User: A valine on a β-strand sits in the middle of the site on my target, a DUF5655 domain-containing protein from Mucilaginibacter.

Target: MLAFDKILAEVADWEKVLVGVTPNCIVFTRRVGFLIIRPMKKWLDIKFYSAGPHPEKPVIKSKAVGNKFENHIRVDTADDIRPGLFVYIRQSYELMRRKRSNSDIVHLNEAERSGEDQSS

Starting minibinder: SEESTAEFYERIFRRFLKSQQKGGLIYLSREEARVIFEFMSFLSEKGIDPEERGFLESEEFEEVLEEFIREQ

How do they fit together?

Reply: All structures and effects on binding here come from prediction, not experiment. That valine is the target's Val21. A binder loop pairs with its strand, while the binder's second helix lies across the target's Phe4, Ile26 and Pro39.

User: What does M40L/E51K do to the binder?

Reply: It is predicted to bind more tightly and becomes the best design so far. Leu40, in the second helix, keeps methionine's contacts with target Asn24, Cys25 and Pro39 but no longer reaches Val21 or Ile26. In a loop, Lys51 rests on target Pro23 and Asn24 without glutamate's hydrogen bond. Fewer contacts need not mean a poorer fit, though neither change can be credited alone.

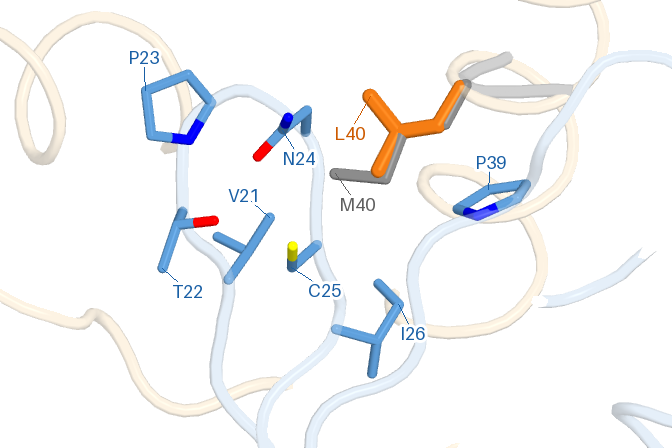
M40L near target Asn24, Cys25 and Pro39, with the old side chain gray, the new one orange and target residues blue. Only one of the repeated predictions is pictured each time, with dashes for its possible hydrogen bonds; some don't hold up in repeat predictions, and the text doesn't count them.

User: And adding F37I/S44E?

Reply: The modelled interaction gets much weaker, so both are dropped. Both lie in the second helix. Ile37 keeps target Phe4, Ile26 and Pro39 but loses Met1 and Leu44. Glu44 reaches target Lys41 but gives up serine's hydrogen bond to the Pro39 backbone.

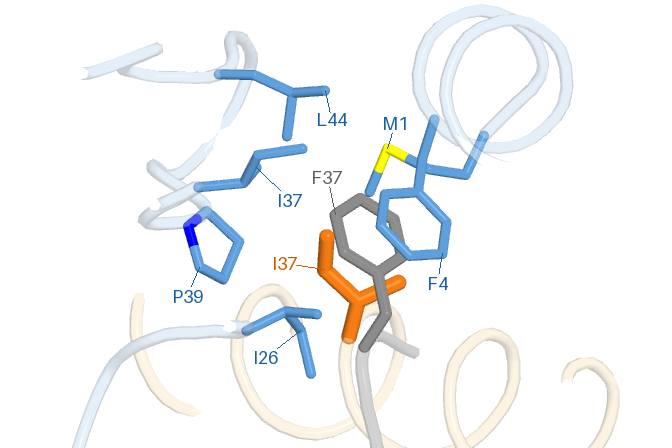
F37I with target Met1, Phe4, Ile26, Pro39 and Leu44.

User: What about S19V/F37Q?

Reply: This mutant comes out behind in the prediction and is set aside. Val19, in the binder's first helix, only grazes the target. Gln37 puts a polar amide against the target's nonpolar Phe4, Ile26 and Pro39, plausibly a poor match, and binder Arg34 loses its salt bridge to target Asp5.

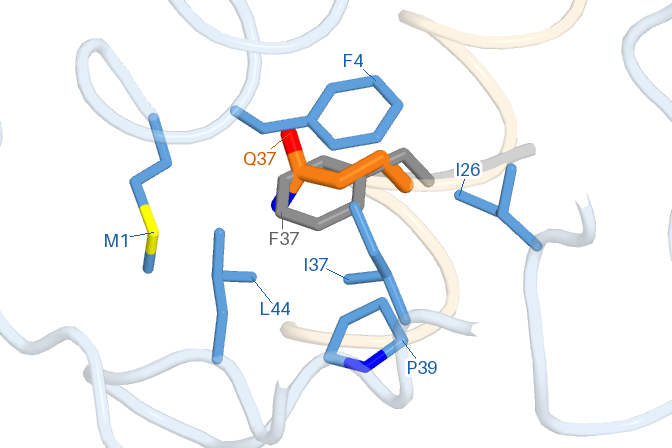
F37Q with target Phe4, Ile26 and Pro39.

User: S19M/K51Q?

Reply: It is predicted to bind more weakly and is not kept. The longer Met19 settles against target Val21, Thr22 and Pro23. Gln51 hydrogen-bonds to target Asn24 but leaves Pro23, a loss that may outweigh those gains.

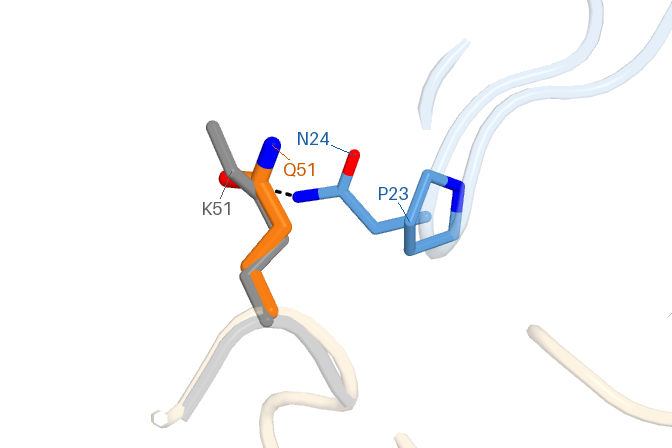
K51Q with target Pro23 and Asn24, the old binder laid onto the new pose.

User: How does Q20I/R34K fare?

Reply: It is predicted to stabilize the complex, and both changes join the best design so far. In the first helix, Ile20 trades glutamine's hydrogen bond to the target's Thr22 backbone for packing against Thr22 and Pro23, where a nonpolar side chain may suit the proline ring. In the second helix, Lys34 stays on target Leu8 but lacks arginine's salt bridge to Asp5 in this model.

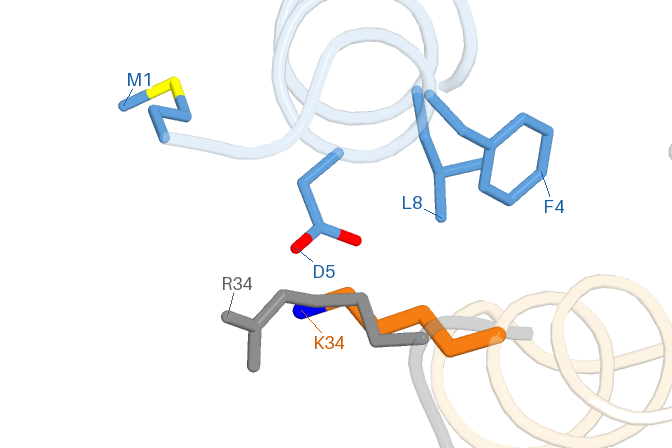
R34K with target Phe4, Asp5 and Leu8.

User: And G23D/I26V?

Reply: The modelled interaction gets weaker, so neither stays. Both are in the binder's pairing loop. Asp23, like the glycine, makes no lasting contact, while Val26 forms a backbone hydrogen bond with target Val21. Binder Ile20, Tyr27 and Leu56 each lose a contact, perhaps because replacing a flexible glycine reshapes the loop.

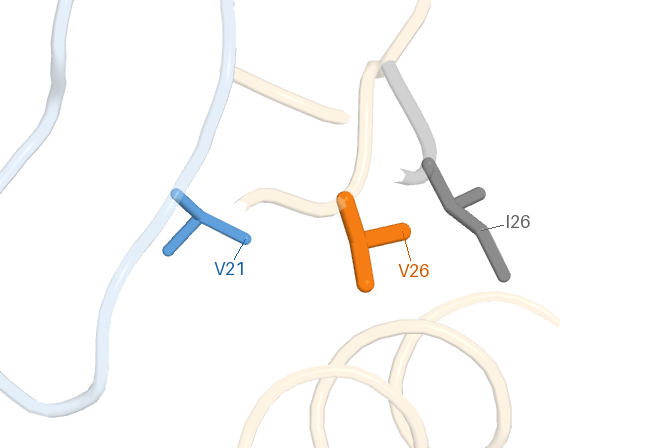
I26V with target Val21.

User: What happens with L25T/S41A?

Reply: It falls far behind in the prediction and is discarded. Binder loop position 25 has no stable contact either way, and helix position 41 only brushes the target. The effect may be indirect, since binder Ser44 loses its hydrogen bond to the target's Pro39 backbone.

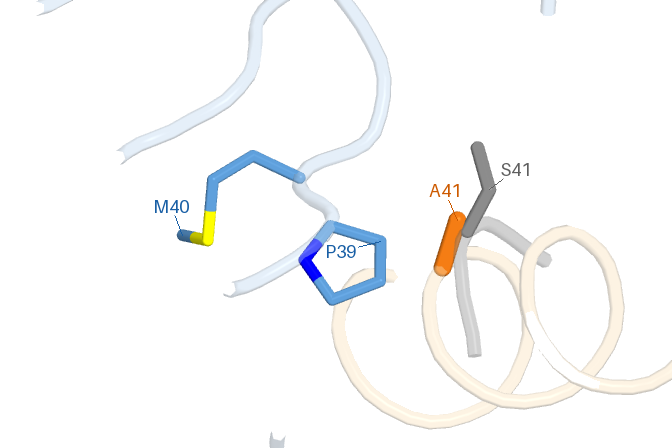
S41A with target Pro39 and Met40.

User: K34Q/F37L?

Reply: This pair is predicted to destabilize the complex greatly and is dropped. Binder Lys34 lay on target Leu8, and Phe37 on Phe4, Ile26, Pro39 and Leu44. The mutant has no reliable placement, so its contacts cannot be read.

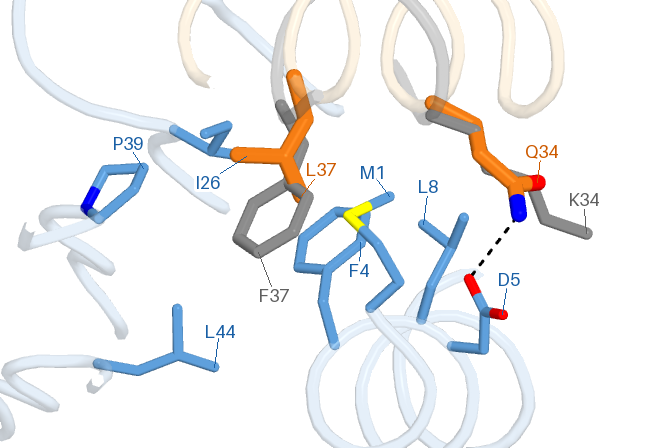
F37L/K34Q with target Phe4, Asp5, Leu8, Ile26 and Pro39.

User: What about E45D/L56R?

Reply: Predicted binding is about the same, and the best design so far stands. Asp45, in the second helix, rests against the oppositely charged target Lys41, which glutamate only skimmed. In a loop, Arg56 gives up leucine's contact with target Pro23. The two effects may cancel.

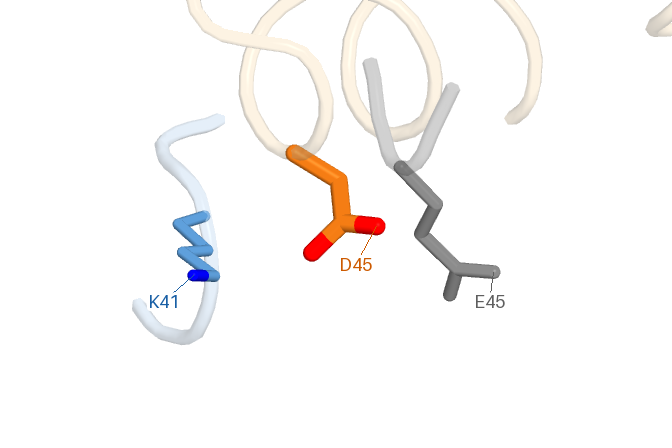
E45D with target Lys41.

User: And F37L/K51R?

Reply: It is predicted to bind far more weakly and is not kept. No dependable pose emerges to show what replaces Phe37's nonpolar contacts or Lys51's hold on target Pro23 and Asn24. Both mutants with binder Leu37 behave this way, which casts suspicion on it without isolating it.

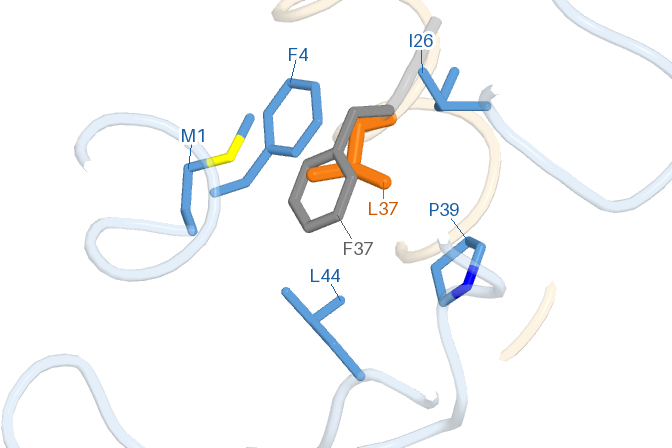
F37L with target Phe4, Ile26, Pro39 and Leu44.

User: How about L28I/F37E?

Reply: It comes out behind in the prediction, so both are dropped. Ile28, in the pairing loop, keeps the backbone hydrogen bond to target Val19 and adds packing on Val19 and Gly20. Glu37 hydrogen-bonds to the target's Met1 backbone but sets a charge against Phe4, Ile26 and Pro39, which is probably costly.

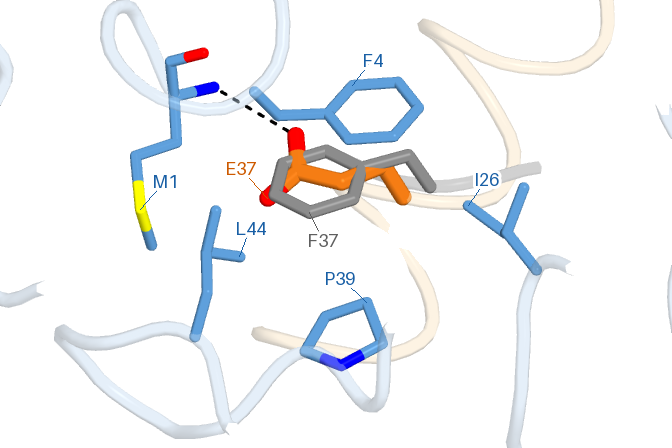
F37E with target Met1, Phe4, Ile26 and Pro39.

User: K34M/L40E?

Reply: The modelled interaction gets much weaker, and neither is kept. Met34 spreads over target Phe4, Asp5 and Leu8, but Glu40 holds only Asn24, losing Cys25 and Pro39. A carboxylate likely suits that largely nonpolar spot poorly.

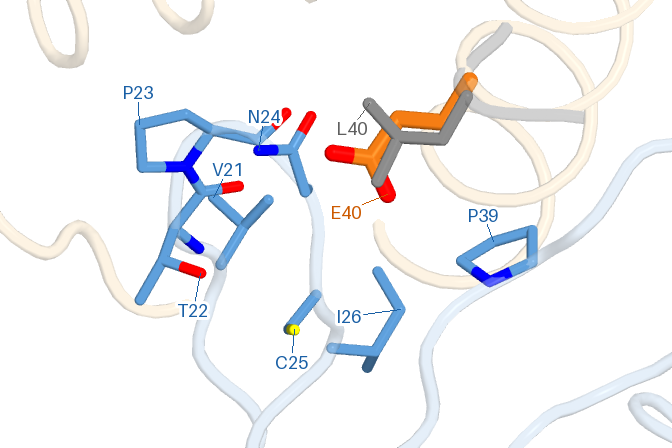
L40E with target Asn24, Cys25 and Pro39.

User: What does L40M/K51R do?

Reply: It is predicted to destabilize the complex sharply and is set aside. The restored binder Met40 reaches target Val21 and Ile26 again, while Arg51 keeps Pro23 but loses Asn24. Binder Ile20, Tyr27 and Ile36 each shed a contact, so the longer side chains may disturb the surrounding fit.

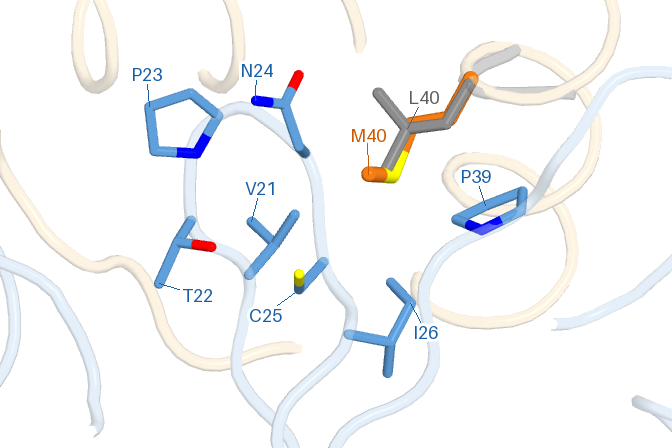
L40M with target Val21, Asn24, Cys25, Ile26 and Pro39.

User: And Y27I/P50T?

Reply: It is predicted to bind much more weakly, so both go. Binder Tyr27 covers target Leu18, Val19 and Gly20, whereas isoleucine reaches only Leu18. A flat ring probably fits better over a glycine. In the later loop, Thr50 hydrogen-bonds to the target's Pro23 backbone but loses proline's contact with Asn24.

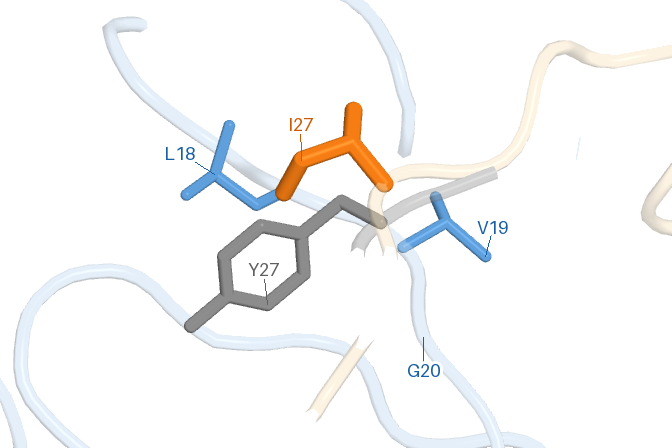
Y27I with target Leu18, Val19 and Gly20.

User: What about F37A/S44D?

Reply: It comes out ahead in the prediction and becomes the best design so far. Ala37 touches only target Phe4, giving up Ile26, Pro39 and Leu44. Asp44 trades serine's hydrogen bond to the target's Pro39 backbone for one to the Lys41 backbone, and lies against Met40 and Lys41. Binder Glu38 now meets target Met1, and Ser41 bonds to the target's Met40 backbone. Alanine may let the helix settle differently, though its share cannot be separated from aspartate's.

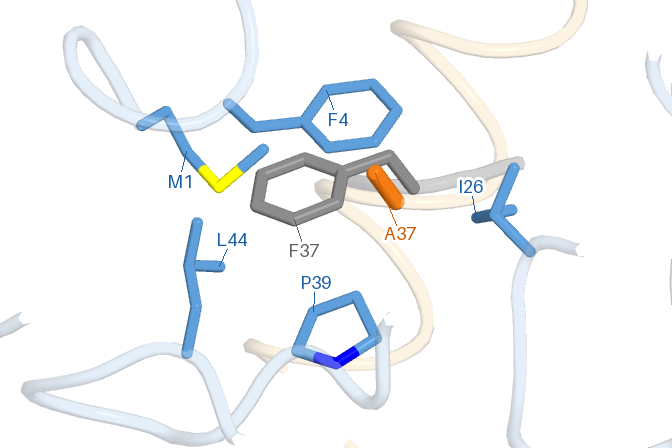
F37A with target Phe4, Ile26, Pro39 and Leu44.

User: I26V/I36A?

Reply: The modelled interaction gets far weaker, and both are dropped. Binder Val26 again makes a backbone hydrogen bond with target Val21. In the second helix, Ala36 hardly reaches target Ile26, which isoleucine packed against. That may matter more now that binder position 37 no longer covers it.

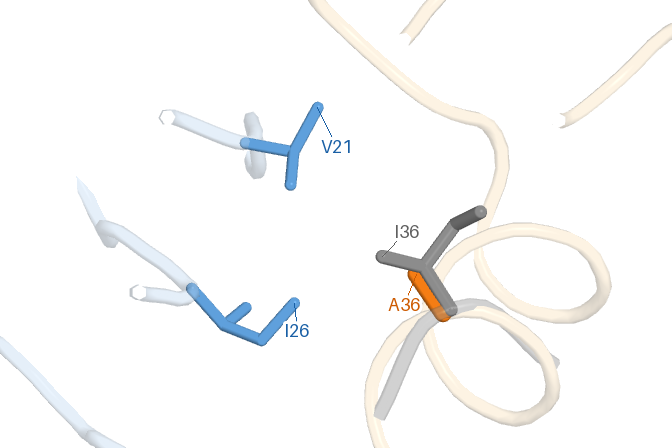
I36A with target Val21 and Ile26.

User: And L25T/S41A on this newer design?

Reply: It is predicted to bind more weakly and is not kept. Thr25 scarcely meets the target. Ala41 packs against target Pro39 and Met40 but, lacking a hydroxyl, loses serine's hydrogen bond to the Met40 backbone. Binder Asp44 also stops packing against target Lys41.

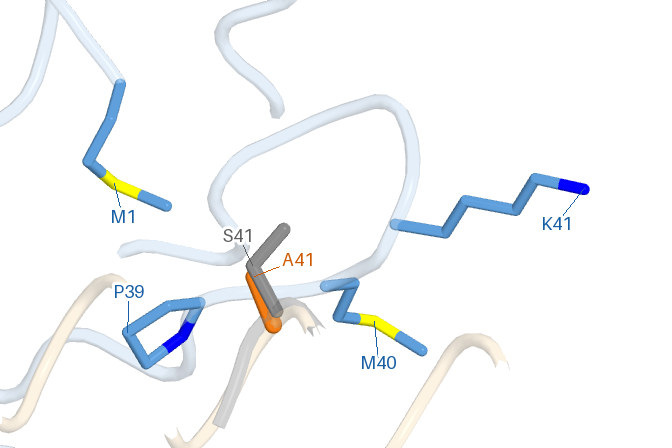
S41A with target Pro39, Met40 and Lys41.

User: Which design is best overall, and what does this target want?

Reply: The best carries Q20I/R34K/F37A/M40L/S44D/E51K. It is predicted to bind far more tightly than the start, with a confidently modelled interface.

Final design: SEESTAEFYERIFRRFLKSIQKGGLIYLSREEAKVIAEFLSFLDEKGIDPKERGFLESEEFEEVLEEFIREQ

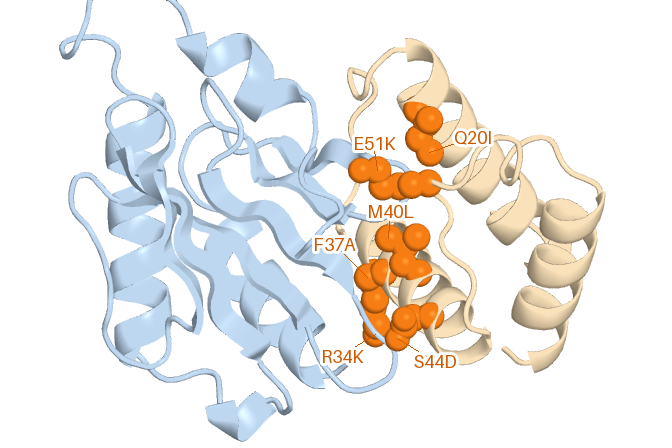
The final complex, with the target pale blue, the binder pale orange and side chains that differ from the start as orange spheres.

The predictions favor a loop paired with the target's strand, with binder Leu28 bonding to the Val19 backbone and aromatic Tyr27 lying over Gly20. They favor nonpolar binder side chains around it: Phe16 on target Val21, Ile20 and Pro50 on Pro23, Ile36 on Ile26, and Leu40 on Cys25 and Pro39.

At the edges, binder Arg30 and Lys34 form salt bridges with target Asp13 and Asp5 in the final model, and binder Lys51 rests on target Asn24. Binder Ser41 and Asp44 hydrogen-bond to the target backbone at Met40 and Lys41, with a small Ala37 facing target Phe4.

The predictions disfavor mutants with mid-sized or polar side chains at binder position 37, glutamate or methionine at 40, arginine at 51, or smaller replacements for Tyr27 and Ile36. Every change was made in a pair, so these preferences remain inferences.